# Refining a minibinder against a Deinococcus marmoris transposase family protein

The starting design is an 86-residue minibinder that lays three helices against a largely hydrophobic surface of its target, a transposase family protein from Deinococcus marmoris (possibly a single domain of it). All structures and binding effects described here are predicted, not measured.

Target sequence: MKPKPISPLPFLTQIPDWRDPNRITYSWDALWALILTGLLSGPENILALASWLSTYREPLTQRLSLPGIPRQATLYRFFWNLDFALEPLQ

Starting design: QNLSLTKEGEEMIRNLAEIAYDAAKGMSKKEFIEMAKKNLEKAVKFFEDKIKKEGVSEEKKKLYRRIIAVMNFYFKAFVKEVKAIN

In silico complex, binder last:
Amino acid sequence: MKPKPISPLPFLTQIPDWRDPNRITYSWDALWALILTGLLSGPENILALASWLSTYREPLTQRLSLPGIPRQATLYRFFWNLDFALEPLQ
Amino acid sequence: QNLSLTKEGEEMIRNLAEIAYDAAKGMSKKEFIEMAKKNLEKAVKFFEDKIKKEGVSEEKKKLYRRIIAVMNFYFKAFVKEVKAIN
Repeated sequence: MKPKPISPLPFLTQIPDWRDPNRITYSWDALWALILTGLLSGPENILALASWLSTYREPLTQRLSLPGIPRQATLYRFFWNLDFALEPLQ
Repeated sequence: QNLSLTKEGEEMIRNLAEIAYDAAKGMSKKEFIEMAKKNLEKAVKFFEDKIKKEGVSEEKKKLYRRIIAVMNFYFKAFVKEVKAIN
């Protein structure tokens, strides 16, 4: 059992992390921060959000010391689990 | 109670704000912040509408309210960092 480090964004611990622990590539905090930043910055749907993150992958991974960014499938599962499903063409 | 930031969290949001504002090419800070506020309002309304729908469990409503609180808190921190960009 691995203890969790102190979270940079402790308010996010109120939202359960449903991810497969054997497949986690980045922290819950980083995932939420990337998604929230993208949602505030222009993307209007999951595809656009994925494109935005991919376009800025290098500065995002370099500045935040991340091994990668969430791809479209990861974003889709994230929003599905929040019951945040958007209209398919939105 | 859990609506707080560490120094590491502030740095994370600062880096993200800098990247996002650079990506906005040609937008003034005022325009960028106004766009971000409109996007926040759309997201908050989306979850408020879900709370109002019939058949939504109290557990789901509680989750949605927590998400709204998280989004509002993040937005304030994000805007603070955007305003601080030179």

Binder helix 1 runs past target L9, A33, L64 and R63. Helix 2 crosses target L40 and S41, while helix 3 covers target F11, L36 and T37. Each round tests substitutions against the baseline, the best design so far.

## Round 1: I13->V and L63->F

Binder I13 rests against target L9, and binder L63 grazes target I15. The prediction is essentially unchanged, so neither substitution is kept. The phenylalanine reaches target W18 and L82, but the shorter valine withdraws from L9, perhaps cancelling any gain.

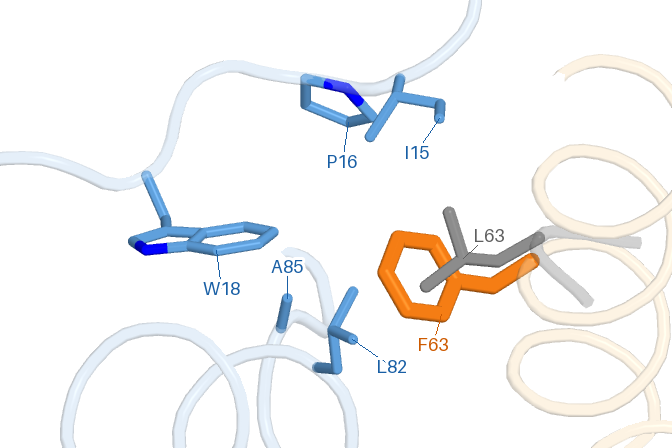
Binder L63->F, with the old side chain gray, the new one orange, and target residues including I15, W18 and L82 blue. These views use one predicted model apiece and draw its polar contacts as dashes; some don't hold up in repeat predictions, and the text doesn't count them.

## Round 2: E8->D, V70->L and F78->Y

Binder E8 meets target P8; binder V70, target F11, L12 and I15; and binder F78, target T37 and L40. The variant comes out level in the prediction and is set aside. The leucine shifts toward target W32 and L36, and the tyrosine hydrogen-bonds to target S41. Binder T6 loses its hydrogen bonds to target P8, a possible offset.

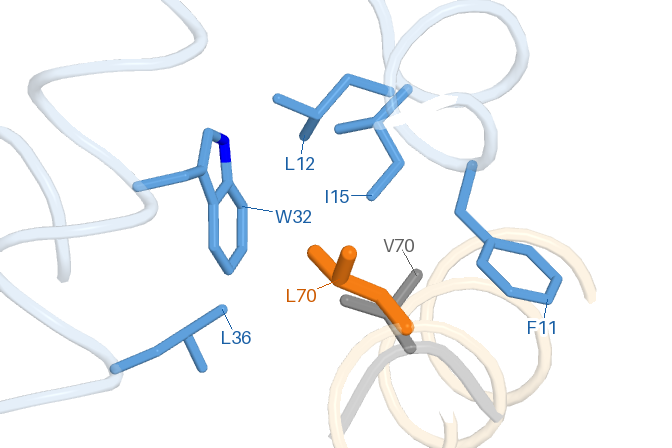
Binder V70->L among target F11, L12, I15, W32 and L36.

## Round 3: G9->D and I19->V

Binder G9 skims target P8 and L9, while binder I19 lies against target P59, L60 and R63. Expected affinity holds steady, and the baseline stays. The aspartate bonds to the target L9 backbone but approaches the like-charged target D29. Valine retains P59 and L60, apparently enough hydrophobic cover.

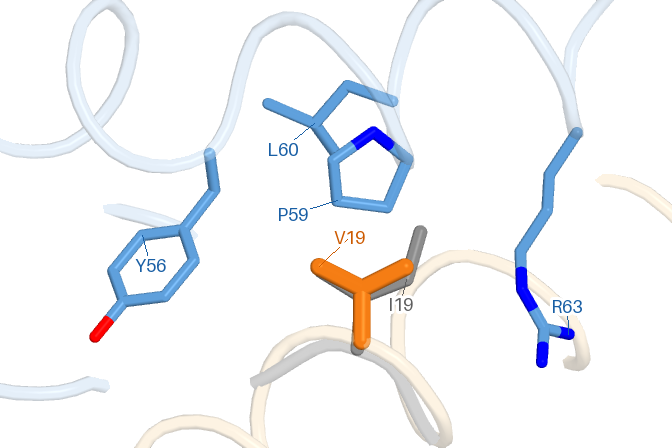
Binder I19->V beside target Y56, P59, L60 and R63.

## Round 4: L16->D and F46->W

Binder L16 nestles among target A33, T37 and L64; binder F46 has no stable contact. This pair is expected to reduce affinity and is dropped. The aspartate hydrogen-bonds to T37, which probably cannot repay the cost of burying a charge in nonpolar surroundings. The tryptophan only brushes target D83, though it may also contribute.

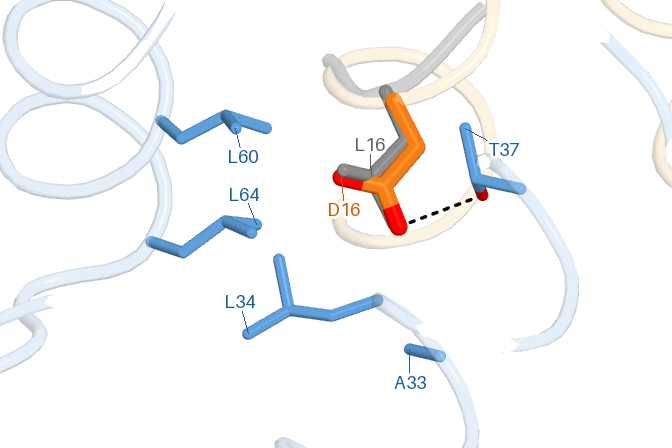
Binder L16->D facing target A33, T37 and L64.

## Round 5: M12->F and N39->Q

Binder M12 touches target L9 and L64, and binder N39 hydrogen-bonds to the target L40 backbone. By the model, binding is about as likely as before, so the baseline stands. The ring adds target A30 and A33, and glutamine bonds to the backbone of target L39, G42 and P43. Extra contacts need not improve a design.

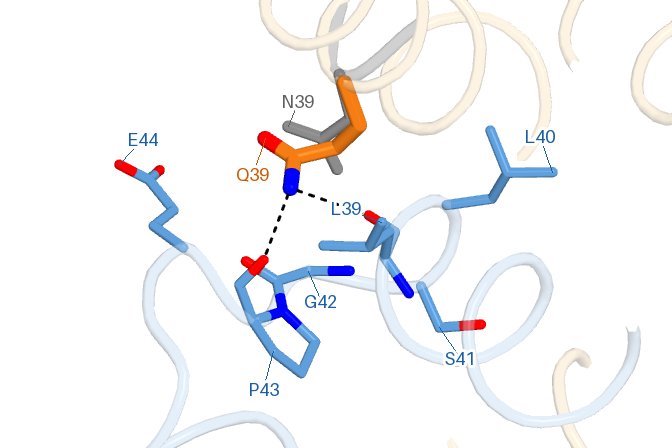
Binder N39->Q along target L39 through E44.

## Round 6: E18->A, I19->D and F78->L

Binder E18 forms a salt bridge with target R63, binder I19 covers target P59, L60 and R63, and binder F78 meets target T37 and L40. The variant comes out far behind in the prediction and is discarded. Aspartate takes over the salt bridge but abandons P59 and L60, while leucine loses T37. Lost hydrophobic cover is a plausible cause, although no substitution is tested alone.

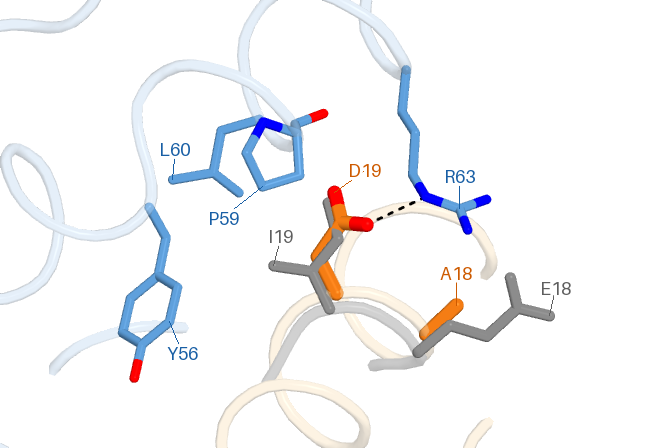
Binder I19->D and E18->A near target P59, L60 and R63.

## Round 7: N39->V and L63->I

Binder N39 bonds to the target L40 backbone, and binder L63 lies just within reach of target I15. Predicted binding hardly moves, and neither change is retained. Valine trades the hydrogen bond for contact with target L39, suggesting that bond is dispensable. Isoleucine finds no steady partner.

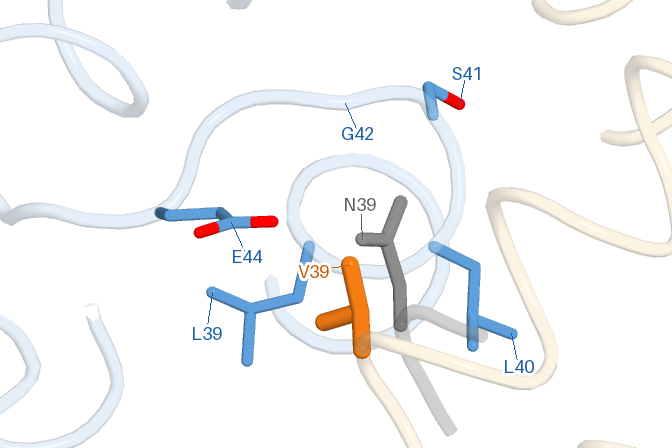
Binder N39->V beside target L39, L40 and S41.

## Round 8: A43->Y and F47->Y

Neither A43 nor F47, on binder helix 2, has a lasting target contact. Together the substitutions are expected to enhance affinity, and both enter the baseline. Binder Y43 hydrogen-bonds to the target L39 backbone, binder Y47 to the target L82 backbone, and both rings meet target F84. The pair probably helps by widening the interface, since tyrosine offers both a nonpolar face and a polar tip.

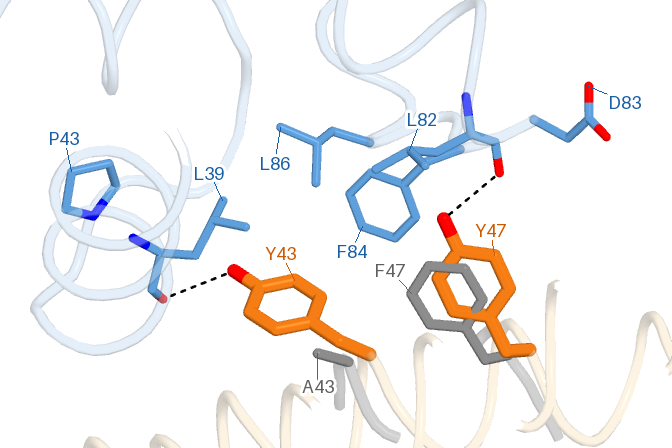
Binder A43->Y and F47->Y with target L39, L82 and F84.

## Round 9: I67->V and A69->I

Binder I67 leans on target L82, and binder A69 grazes target Q14. The prediction is a tie, leaving the baseline in place. Valine loosens the L82 contact and isoleucine still only skims Q14, so both positions seem tolerant.

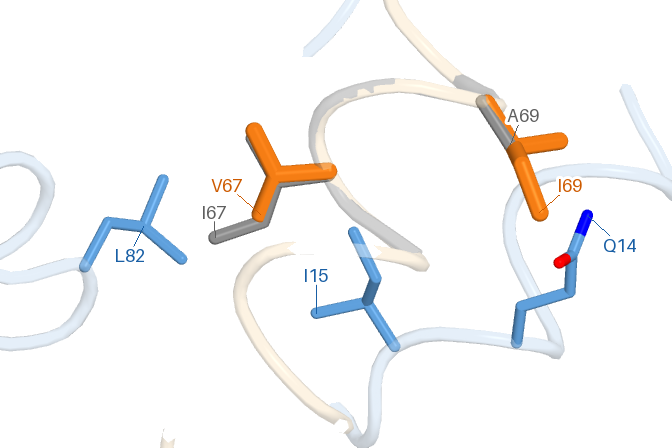
Binder I67->V and A69->I near target Q14, I15 and L82.

## Round 10: S4->A and R66->Y

Binder S4 brushes target P10 and F11, while binder R66 bonds to the target Q14 backbone. No real affinity change is expected, and the pair is left out. Tyrosine makes its own hydrogen bond to Q14 and touches target I15, apparently an even exchange. Alanine stays peripheral.

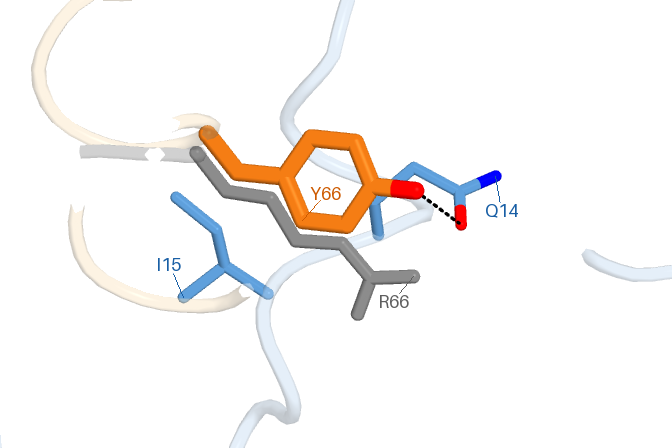
Binder R66->Y beside target Q14 and I15.

## Round 11: M35->I and Y74->M

Binder M35 covers target S41 and G42. Binder Y74 sits among target F11, A33, L36 and L40, hydrogen-bonding to target T37 and the A33 backbone. The variant is less likely to bind, by the model, and is rejected. Methionine keeps A33 and L36 but lacks the bonding hydroxyl, a likely cost. Isoleucine's retreat from S41 and G42 may matter too.

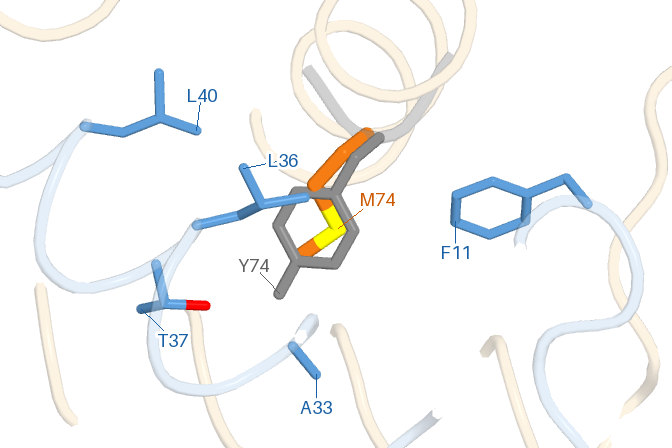
Binder Y74->M among target F11, A33, L36, T37 and L40.

## Round 12: L16->F and F75->Y

Binder L16 fits against target A33, T37 and L64, and binder F75 against target L40. This pair falls behind in the prediction and is not kept. Tyrosine preserves the L40 contact. Phenylalanine adds target L34 and L60, but binder M12 loses A33 and L64, suggesting that the larger ring crowds its neighbor.

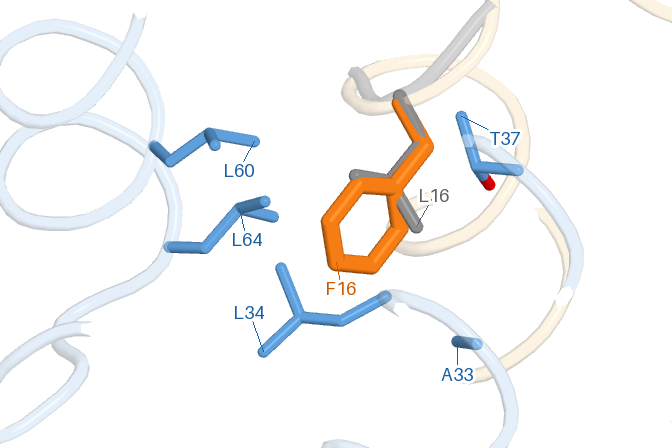
Binder L16->F among target A33, L34, T37, L60 and L64.

## Round 13: L3->F, L40->N and M71->F

The old contacts are all faint: binder L3 with target F11 and Q14, binder L40 with target L40, and binder M71 with target L36. Modelled binding stays similar, so the baseline holds. Binder F3 engages target P10 and F11, binder F71 engages target L36 and L39, and asparagine remains marginal. The contacts do not explain the lack of gain.

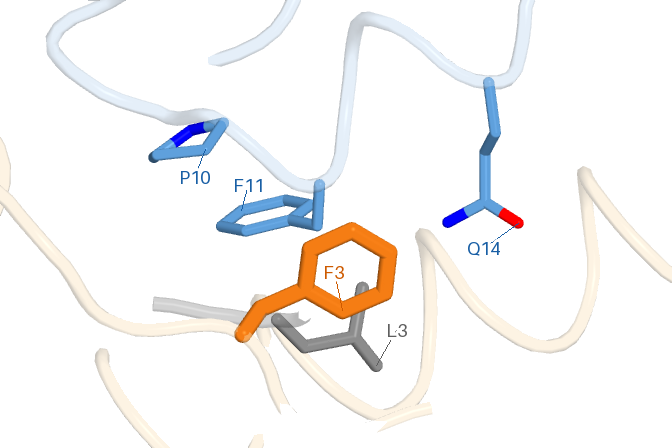
Binder L3->F near target P10, F11 and Q14.

## Round 14: L40->E and Y43->G

Binder L40 skims target L40, and binder Y43 engages target L39 and F84. The variant draws level in the prediction and is not adopted. Glutamate stays marginal, glycine touches nothing steadily, and binder Y47 loses its hydrogen bond. Neither that bond nor the Y43 ring therefore appears essential.

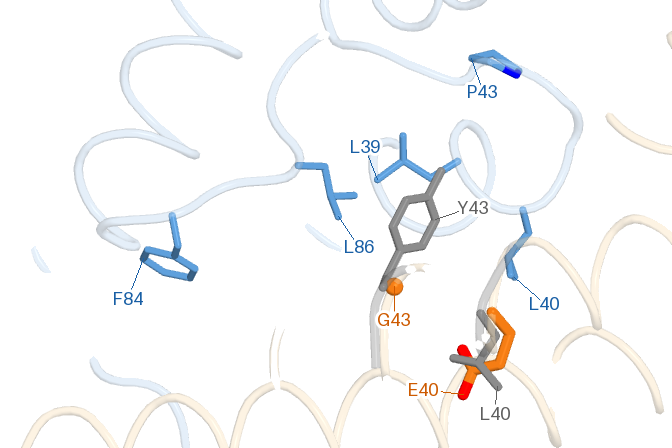
Binder Y43->G and L40->E with target L39, L40 and F84.

## Round 15: L3->H and I67->A

Binder L3 grazes target F11 and Q14; binder I67 meets target L82. Expected affinity is much the same, and the baseline remains. Both new residues have little or no contact, but binder L63 now meets L82, possibly compensating.

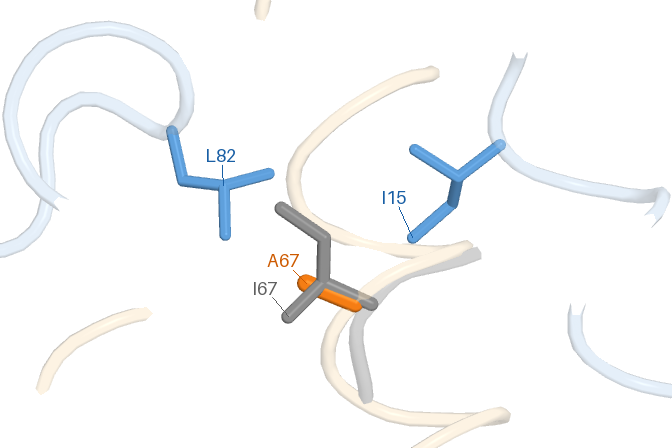
Binder I67->A near target I15 and L82.

## Round 16: Y43->H and R66->K

Binder Y43 contacts target L39 and F84, and binder R66 bonds to the target Q14 backbone. The model finds little difference, so neither substitution carries forward. Histidine loses F84, but both replacements preserve their predecessors' backbone hydrogen bonds, consistent with conservative swaps.

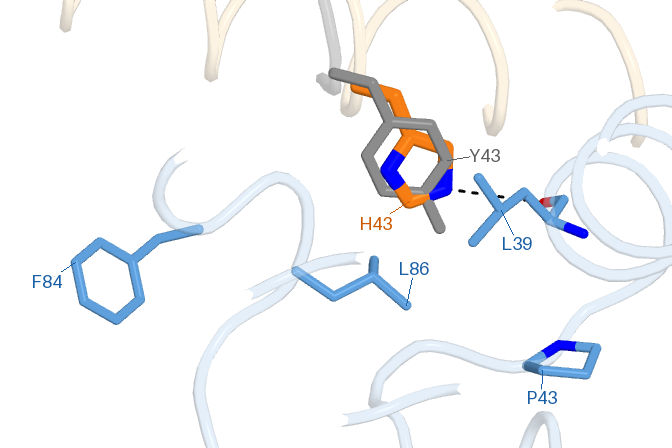
Binder Y43->H beside target L39, P43 and F84.

## Round 17: S4->T and R66->K

Binder S4 lightly touches target P10 and F11, while binder R66 hydrogen-bonds to target Q14. The predicted effect is neutral, and the baseline is unchanged. Threonine remains peripheral. Lysine now touches Q14 without the hydrogen bond, which evidently contributes little.

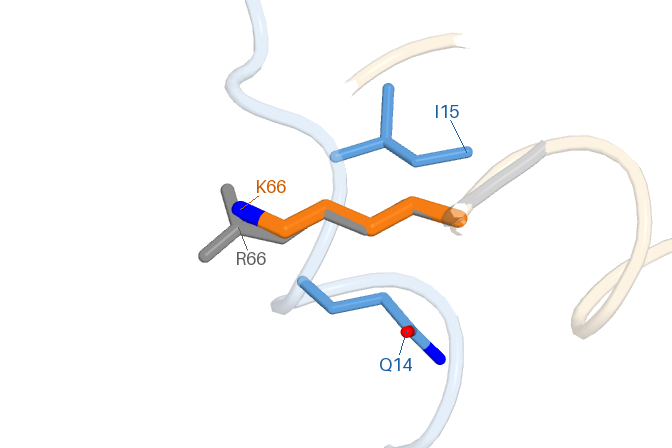
Binder R66->K beside target Q14 and I15.

## Round 18: L5->A, Y43->P and I67->A

Binder L5 meets target F11; binder Y43, target L39 and F84; and binder I67, target L82. The variant is about as likely to bind, by the model, and is passed over. Proline keeps F84, and the alanines make only glancing contact. New contacts elsewhere, including binder F46 with target D83, may compensate.

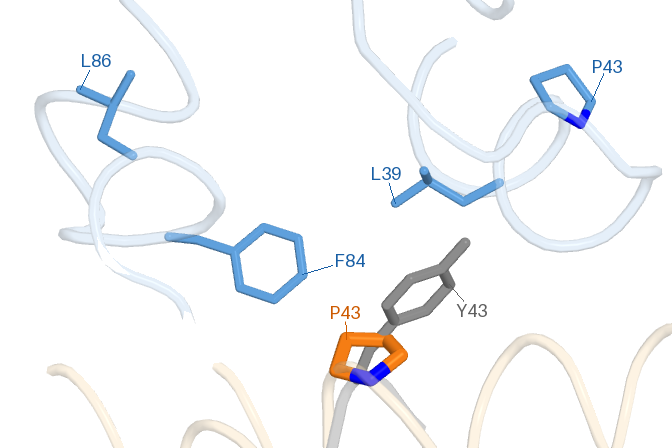
Binder Y43->P near target L39, F84 and L86.

## Round 19: L3->F, M35->F and F73->S

Binder L3 skims target F11 and Q14, binder M35 covers target S41 and G42, and binder F73 rests on target F11. The variant comes out ahead in the prediction and becomes the baseline. Binder F3 meets target P10, binder F35 lies over target S41, and serine retains F11. Stacking a ring against proline may help, but L3->F brings no net gain in round 13, and the contacts single out no cause.

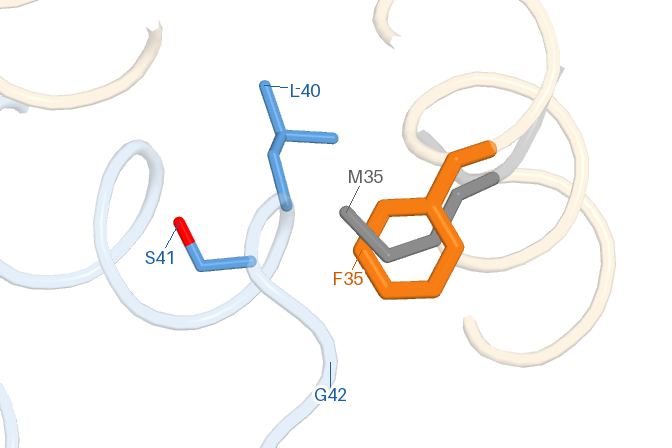
Binder M35->F beside target L40, S41 and G42.

## What this target wants from a binder

The best design carries L3->F, M35->F, A43->Y, F47->Y and F73->S. It is more likely to bind than the start, by the model, and its interface is confidently predicted.

Final design: QNFSLTKEGEEMIRNLAEIAYDAAKGMSKKEFIEFAKKNLEKYVKFYEDKIKKEGVSEEKKKLYRRIIAVMNSYFKAFVKEVKAIN

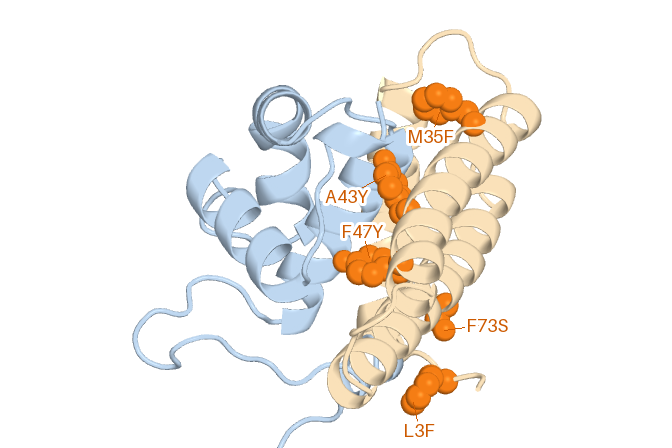
The final complex, with the target pale blue, the binder pale orange and the substituted side chains as orange spheres.

The predictions favor a hydrophobic center with well-placed hydrogen bonds. That means leucine at binder position 16 against target A33, T37 and L64, isoleucine or valine at 19 over target P59 and L60, and tyrosine at 74 bonding to target A33 and T37. An aromatic ring at binder position 78 suits target L40.

Around that center, they favor the tyrosine pair at binder positions 43 and 47, reaching toward target F84, and the combination of binder F3, F35 and S73. Binder positions 39, 63, 66 and 67 accept varied side chains, as does 43 once Y47 is present.

The predictions disfavor variants with aspartate at binder position 16 or 19, a bulky ring at 16, or methionine at 74. Each is tested alongside other substitutions, so the lesson is an inference: keep the center uncharged, closely fitted and hydrogen-bonded, and explore at the edges.